# Editing a minibinder against a MarR family regulator

A tryptophan stands out from a helix of the target, a DNA-binding MarR family transcriptional regulator from Actinomycetes, with a glutamate and a methionine about one turn away. A 94-residue minibinder meets this helix and a nearby loop, mainly through two helices of its own.

Target sequence: MGLYDLFFDLTRLEMRLWDHVDGALRAETDVPLGRFEALLVLQRLGPCRILDVSRELGLTVGGTSKLIDRLETGGLCARRPNPDDRRSSLLVLTEEARVVIDRGETVVESTLQTHLGAHLSDEARRTLGAQLGSLRRAGRTART

Starting binder: SIDSENFVEVRIEPDEGEVRVTITARVGDRERVRVLLAPADKARRIRFARERFAPYIDNVSPGGVGVDLTAPDAARQLVAIFRFIQVIKFIINE

A model of the two together, with the target as the first chain:
Amino acid sequence: MGLYDLFFDLTRLEMRLWDHVDGALRAETDVPLGRFEALLVLQRLGPCRILDVSRELGLTVGGTSKLIDRLETGGLCARRPNPDDRRSSLLVLTEEARVVIDRGETVVESTLQTHLGAHLSDEARRTLGAQLGSLRRAGRTART
Amino acid sequence: SIDSENFVEVRIEPDEGEVRVTITARVGDRERVRVLLAPADKARRIRFARERFAPYIDNVSPGGVGVDLTAPDAARQLVAIFRFIQVIKFIINE
């Protein structure tokens, strides 16, 4: 198998898996995968600024702001005063967000088990994960 | 909503039993337009794909997304809009 065929398969697999997970999350939590990813970032970082989320996810500042607005409207995120910089706000998760994250993580895992995990042994999954991780690390080392 | 002579735009419109995706690229007075047609049962998935990629793009409207080619980060936004087009083609051809 040539490297182009490998790249083609990775690209098509990613698009299919994204669609399955996004659809399942919307059905079970009413939160699309893109917003769910932002919830996970907010949970990992704790109270943080819009710029922190923008950098972590690679979004535009405007796109991040709109995404946060949707989370806030849905009751999943709140803006709080930033005691260290009055010109910015801290983003914090609400209690409802914890419930949505817990449910969503279960949905994501179950969906990926169905469409990805069911086709891999545990050993094959671990090997694939290690190789993908190694490739991603090599890309960071090679950057200038 | 793009107020530039230099842009790439994807618009998504219902078209009697189908979804019409219009891709417009303009550089100065040169313009290229391509239309993709999808069955109506793909409409929801195409709308979700737009929602996926909209946060990577500055110019977003109910009918589509666009990249101002003069923006400082236009190259990064172009990656997103081309990925969006790729996903639309995947949905149509699946």
């Amino acid at each position: 198998m040539g490297l182009y065929d490998l790249f083609f398969d990775l690209t098509r697999l990613e698009m299919r898996l994204w669609d399955h997970v996004d659809g399942a999350l919307r059905a079970e939590t009413d939160v699309p995968l893109g917003r769910f990813e932002a919830l996970l970032v907010l949970q990992r970082l704790g109270p943080c600024r819009i710029l922190d989320v923008s950098r972590e996810l690679g979004l535009t500042v405007g796109g991040t702001s709109k995404l946060i607005d949707r989370l806030e409207t849905g009751g999943l995120c709140a803006r709080r005063p930033n005691p260290d910089d009055r010109r910015s706000s801290l983003l914090v998760l609400t209690e409802e967000a914890r419930v949505v994250i817990d449910r969503g993580e279960t949905v994501v895992e179950s969906t990926l088990q169905t469409h990805l995990g069911a086709h891999l042994s545990d050993e094959a999954r671990r090997t694939l994960g290690a190789q993908l991780g190694s490739l991603r690390r090599a890309g960071r080392t090679a950057r200038t | 909503s793009i107020d530039s002579e230099n842009f790439v735009e994807v618009r998504i419109e219902p078209d009697e039993g189908e979804v019409r995706v219009t891709i417009t690229a303009r550089v100065g007075d040169r313009e290229r337009v391509r239309v993709l047609l999808a069955p109506a049962d793909k409409a929801r998935r195409i709308r979700f794909a737009r929602e996926r990629f909209a946060p990577y793009i500055d110019n977003v409207s109910p009918g589509g997304v666009g990249v101002d080619l003069t923006a400082p980060d236009a190259a990064r936004q172009l990656v997103a809009i081309f990925r969006f087009i790729q996903v639309i083609k995947f949905i149509i051809n699946e």

All structures and binding effects here are inferred by computation, not observed in experiments. Each round edits the baseline, meaning the best binder so far.

## Round 1: Arg52→Lys

How does Arg52→Lys affect complex formation?

Prediction: It is strongly disfavoured. In the binder's first helix, Arg52 forms a salt bridge with target Glu14 and lies against Trp18. The lysine variant cannot be placed reliably, suggesting that positive charge alone does not replace arginine.

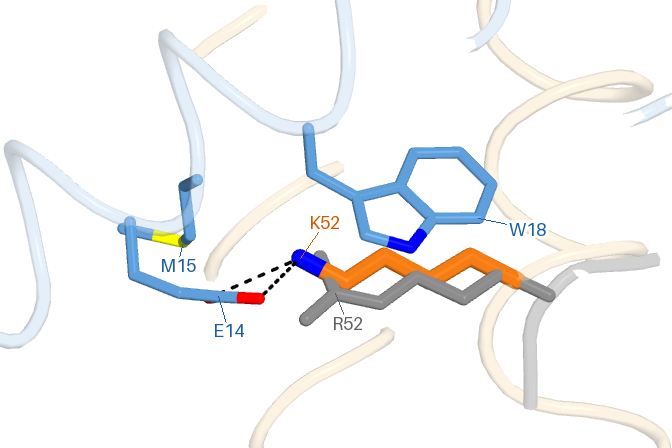
Arg52→Lys, with the old side chain gray, the new one orange, and target Glu14, Met15 and Trp18 blue. Only one of the repeated predictions is pictured each time, with dashes for its possible hydrogen bonds; only those that persist from model to model count as bonds in the text.

## Round 2: Glu51→Ala

Does the design bind better with Glu51→Ala?

Prediction: No, worse. Glu51, in the first helix, pairs with target Arg26 and Arg35. Alanine only grazes Arg26, so the lost salt bridges probably explain the decline.

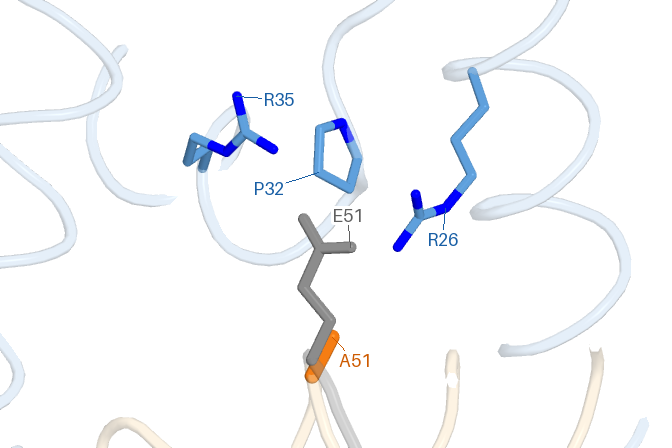
Glu51→Ala beside target Arg26, Pro32 and Arg35.

## Round 3: Glu51→Asn

Would Glu51→Asn make this a poorer binder?

Prediction: Yes, a far poorer one. No dependable binding arrangement emerges. Asparagine is polar but neutral and shorter than glutamate, presumably a poor partner for the target's two arginines.

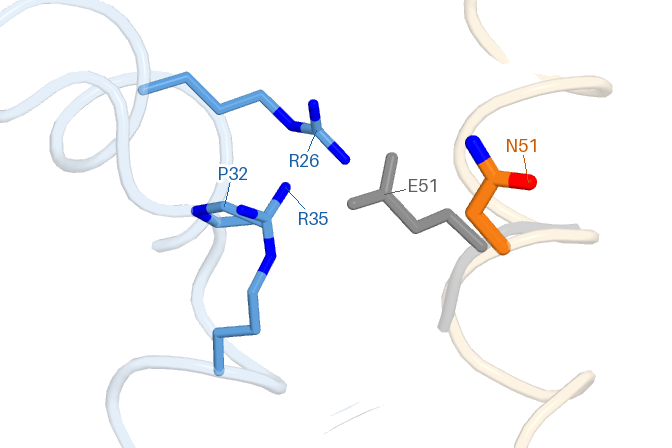
Glu51→Asn beside target Arg26, Pro32 and Arg35.

## Round 4: Arg52→His and Tyr56→Glu

What do Arg52→His and Tyr56→Glu do to binding strength?

Prediction: It falls sharply. The edits replace both the arginine that pairs with target Glu14 and the first-helix ring resting on target Gly58 and Leu59. The binder's placement becomes uncertain, and either edit could be responsible.

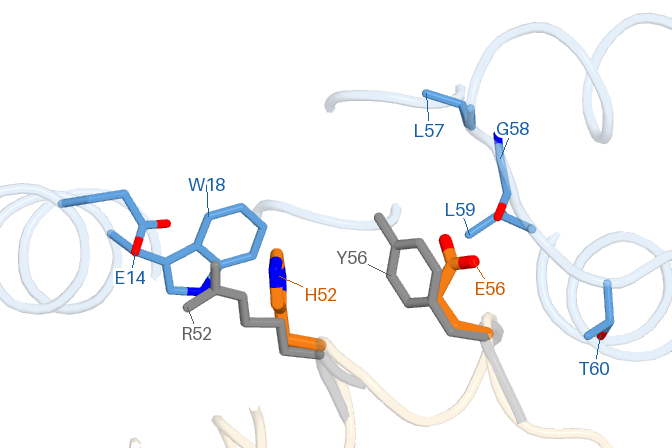
Arg52→His and Tyr56→Glu laid onto the baseline's pose, near target Glu14, Trp18, Gly58 and Leu59.

## Round 5: Arg52→Phe and Pro55→Ile

Should the variant with Arg52→Phe and Pro55→Ile bind worse than the baseline?

Prediction: Yes, far worse. Binder Pro55 nestles against target Leu59 and Gly63 while its backbone hydrogen-bonds to Thr60. Isoleucine may disturb that fit, and phenylalanine cannot form a salt bridge, but no convincing complex emerges to inspect.

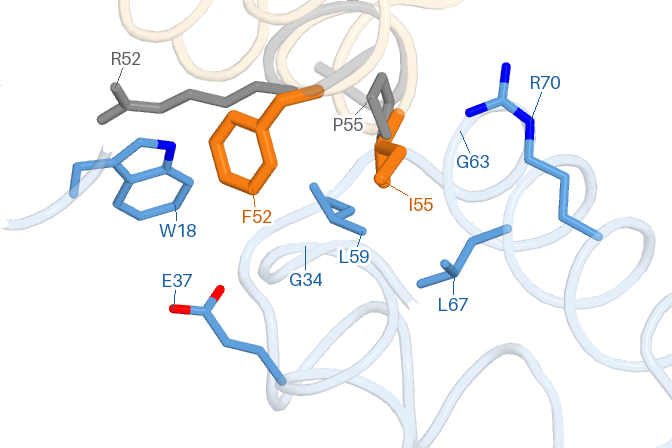
Arg52→Phe and Pro55→Ile near target Trp18, Glu37, Leu59 and Leu67.

## Round 6: Asp58→His and Phe90→Glu

What is the likely effect of Asp58→His with Phe90→Glu?

Prediction: A large loss in binding. Asp58, in a binder loop, touches target Thr60, while Phe90, in the second helix, covers target Arg12 and Met15. The variant has no trustworthy placement. A charge beside methionine may be costly, though neither edit is tested alone.

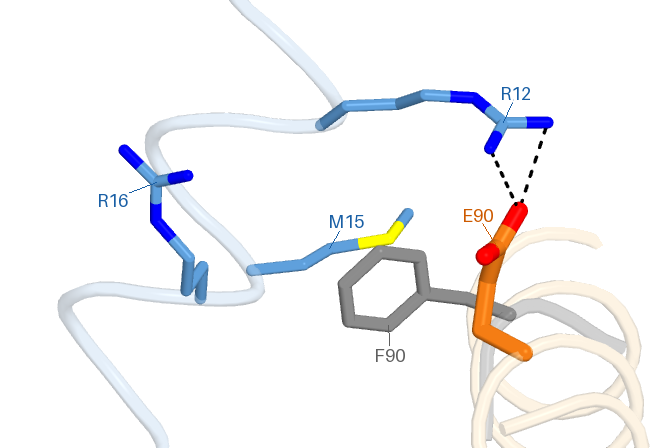
Phe90→Glu with target Arg12, Met15 and Arg16.

## Round 7: Arg45→Pro

How does complex formation respond to Arg45→Pro?

Prediction: It is disfavoured. Binder Arg45 forms a salt bridge with target Asp19, whereas proline makes no lasting contact. Lacking a backbone amide hydrogen, proline may also unsettle the first helix.

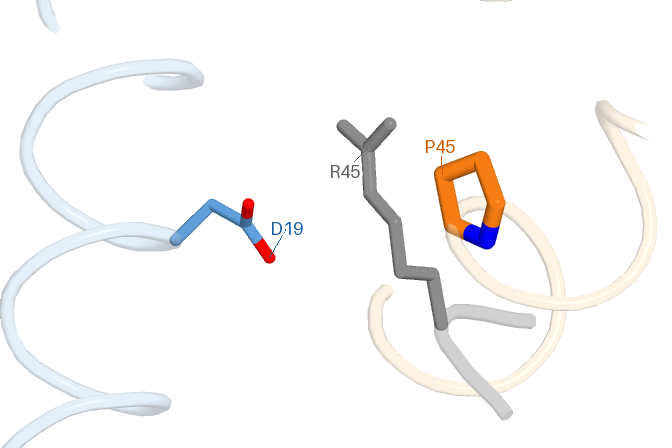
Arg45→Pro with target Asp19.

## Round 8: Phe48→Arg

Does the design bind better with Phe48→Arg?

Prediction: Yes, better, and the edit joins the baseline. Both side chains lean from the first helix onto target Arg26. The new one brings like charges together, and binder Arg76 loses its hydrogen bond to the backbone of target Gly58, so the contacts do not explain the gain.

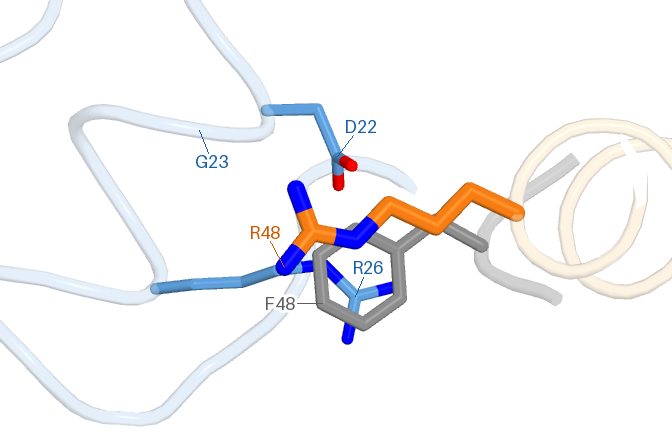
Phe48→Arg near target Asp22, Gly23 and Arg26.

## Round 9: Ile12→Thr and Phe90→Ile

Would Ile12→Thr and Phe90→Ile make this a poorer binder?

Prediction: No, a better one, and both edits are kept. Binder position 12, in the first strand, has no persistent target contact before or after. Ile90 retains the ring's contacts with target Arg12 and Met15 but drops Thr11. A smaller hydrophobic group may suit this patch, but either edit could supply the gain.

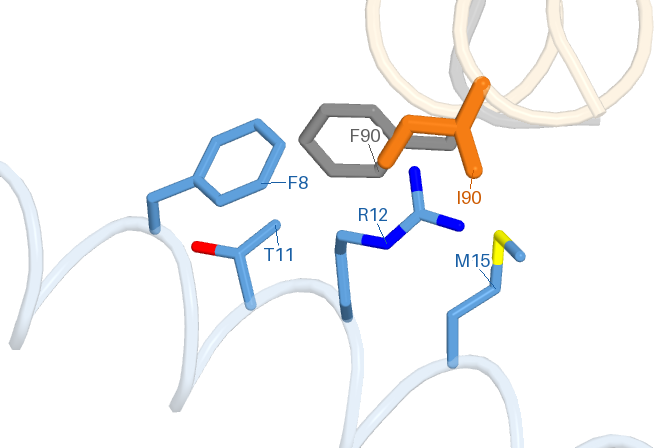
Phe90→Ile with target Phe8, Thr11, Arg12 and Met15.

## Round 10: Arg52→Lys and Arg83→Asp

How do Arg52→Lys and Arg83→Asp change binding strength?

Prediction: It decreases greatly. These arginines, one from each binder helix, both pair with target Glu14. Aspartate could repel that glutamate, compounding the cost of lysine, though the variant's position on the target is unresolved.

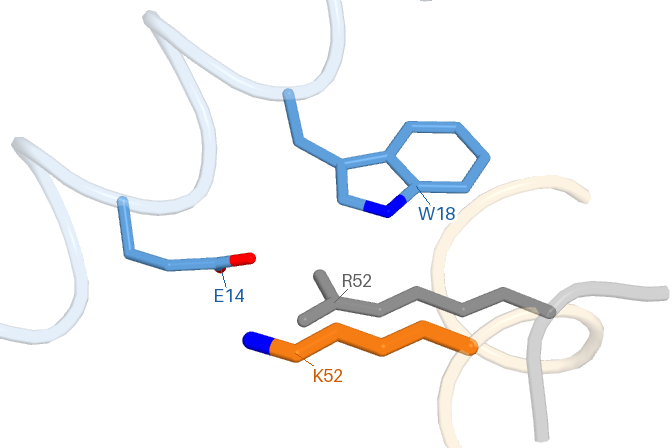
Arg52→Lys with target Glu14 and Trp18.

## Round 11: Arg52→Tyr

Should the Arg52→Tyr variant bind worse than the baseline?

Prediction: Yes, worse. Tyrosine stays against target Trp18, reaches Leu33 and Gly34, and hydrogen-bonds to Glu37. Binder Glu51 also regains its salt bridge with target Arg35. These additions apparently cannot repay the lost pairing with target Glu14.

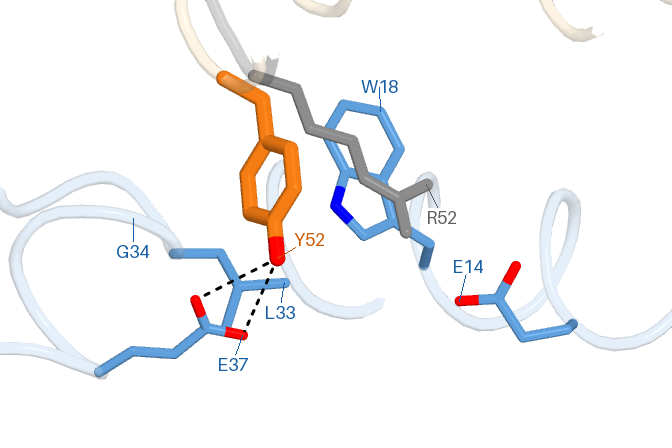
Arg52→Tyr among target Glu14, Trp18, Leu33, Gly34 and Glu37.

## Round 12: Arg48→Trp

What is the likely effect of Arg48→Trp?

Prediction: A loss in binding. Tryptophan keeps the contact with target Arg26 and removes the like-charge pairing. Yet, like phenylalanine, it trails arginine, for reasons the contacts do not reveal.

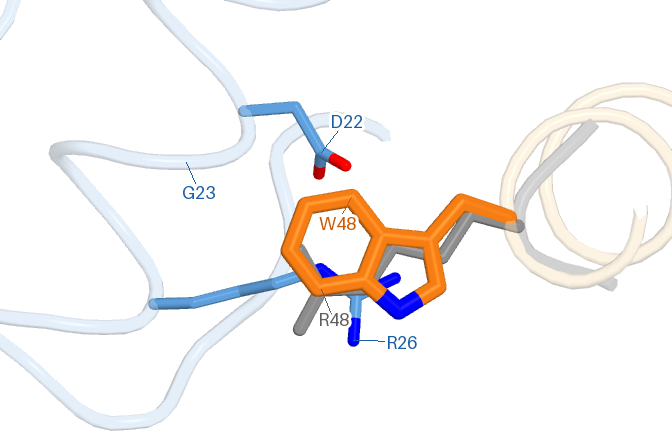
Arg48→Trp near target Asp22, Gly23 and Arg26.

## Round 13: Glu51→Lys

What does Glu51→Lys mean for complex formation?

Prediction: It is disfavoured. The salt bridge to target Arg26 disappears, lysine finds no stable partner, and binder Arg48 loses touch with Arg26 too. The glutamate may help those two arginines sit together.

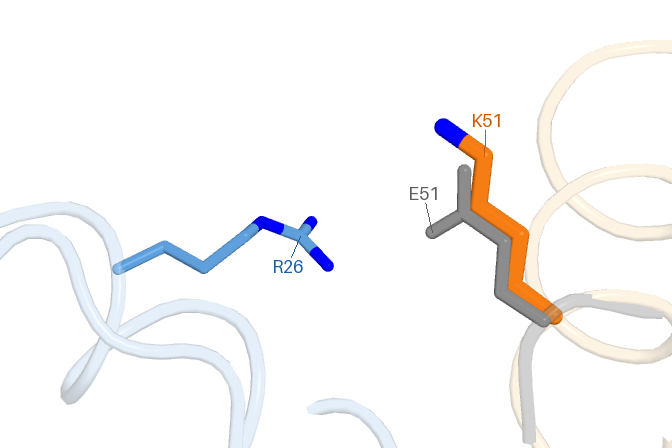
Glu51→Lys with target Arg26.

## Round 14: Arg48→Trp and Arg52→Tyr

Does the design bind better with Arg48→Trp and Arg52→Tyr together?

Prediction: No, far worse. Each ring makes the contacts it makes alone, again sacrificing a salt bridge to target Glu14. Binder Glu51 and Gln86 pick up target Arg35 and Met15 respectively, while binder Asp58 leaves target Thr60. The two edits' costs appear to accumulate.

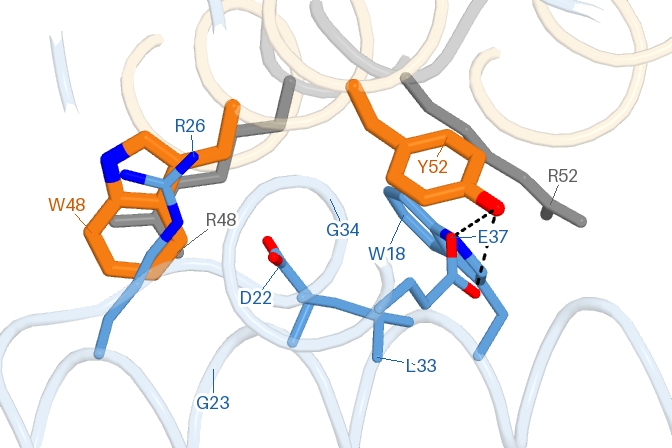
Arg48→Trp and Arg52→Tyr near target Trp18, Arg26, Leu33 and Glu37.

## Round 15: Arg52→Lys

Would Arg52→Lys make the current baseline a poorer binder?

Prediction: Yes, a poorer one. This time lysine preserves both the salt bridge to target Glu14 and the contact with Trp18, and binder Asp58 gains a hydrogen bond to target Thr60. Arginine's flat guanidinium group may simply fit the acid and the ring better.

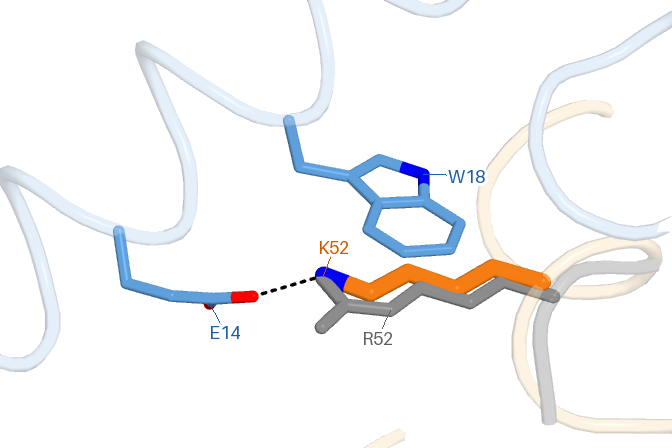
Arg52→Lys beside target Glu14 and Trp18.

## Round 16: Pro55→Asn and Ile57→Gln

What impact do Pro55→Asn and Ile57→Gln have on binding strength?

Prediction: It decreases. Asn55 touches target Leu59 and Leu67 but lacks proline's contact with Gly63 and its backbone hydrogen bonds to Thr60. In the binder's adjoining loop, Gln57 makes a backbone hydrogen bond to Thr60, which isoleucine only brushes. The trade seems unfavourable, though the edits' effects cannot be separated.

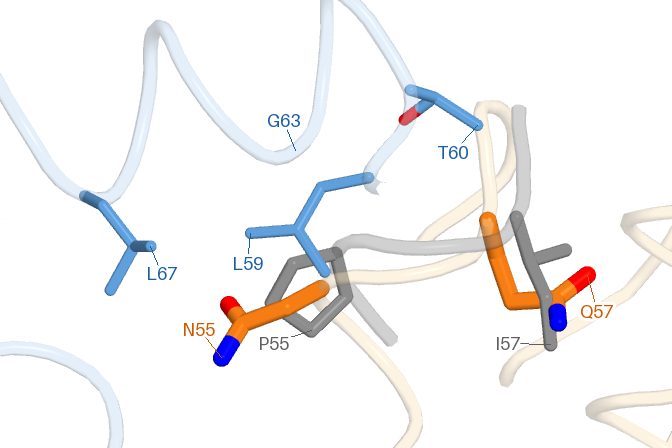
Pro55→Asn and Ile57→Gln with target Leu59, Thr60, Gly63 and Leu67.

## Round 17: Lys89→Glu

What is the likely effect of Lys89→Glu?

Prediction: A gain in binding, so the edit is kept. Neither side chain at this second-helix position steadily touches the target, but binder Arg83 gains a hydrogen bond to the backbone of target Thr11. The benefit may be indirect, through helix positioning or overall charge.

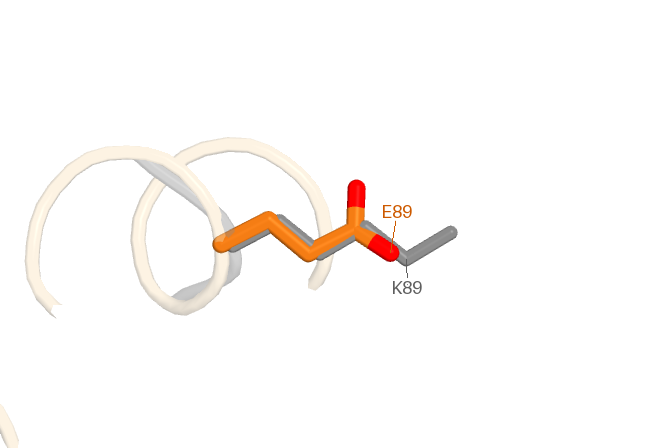
Lys89→Glu, with no target residue near enough to draw.

## Round 18: Ile90→Trp

How does Ile90→Trp affect complex formation?

Prediction: It is disfavoured. Tryptophan spreads beyond target Arg12 and Met15 to Arg16 and Asp19, and binder Gln86 meets Met15. However, binder Pro55 loses target Leu67, and binder Arg83 loses its hydrogen bond to target Thr11. The bulky ring may shift the binder's seating.

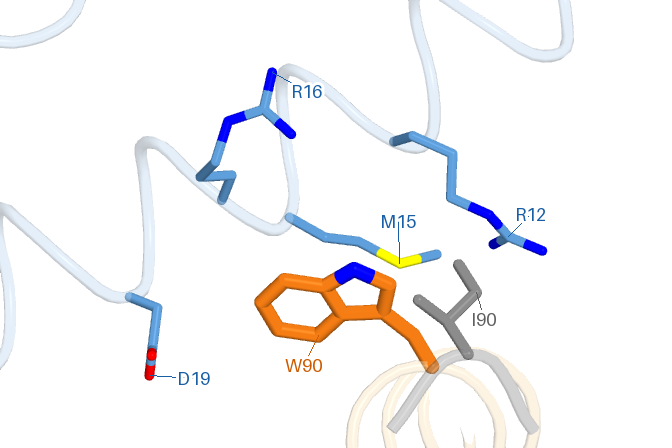
Ile90→Trp with target Arg12, Met15, Arg16 and Asp19.

## What this target wants

The best design carries Ile12→Thr, Phe48→Arg, Lys89→Glu and Phe90→Ile. It is predicted to bind far better than the start, with a confidently modelled interface.

Final binder: SIDSENFVEVRTEPDEGEVRVTITARVGDRERVRVLLAPADKARRIRRARERFAPYIDNVSPGGVGVDLTAPDAARQLVAIFRFIQVIEIIINE

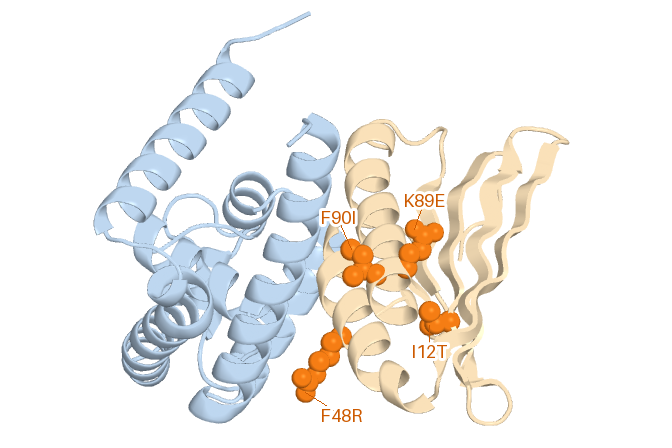
The final complex, with the target pale blue, the binder pale orange and the changed side chains as orange spheres.

The predictions favour arginines at binder positions 52 and 83, converging on target Glu14, with Arg52 also lying against Trp18. They favour an acidic Glu51 facing target Arg26 and, less intuitively, arginine over an aromatic ring at binder position 48.

Along the target's Gly58–Thr60 loop, they favour retaining binder Pro55, Tyr56 and Asp58, although these are only tested in paired edits. Target Met15 is best served by modest hydrophobic groups such as binder Val87 and Ile90, and glutamate is preferred to lysine at binder position 89.

They argue against replacing binder Arg52, even with lysine, against neutralising or reversing the charge at 51, and against proline at 45 or tryptophan at 90. On this surface, extra contacts from a large ring are not predicted to make up for the interactions it displaces.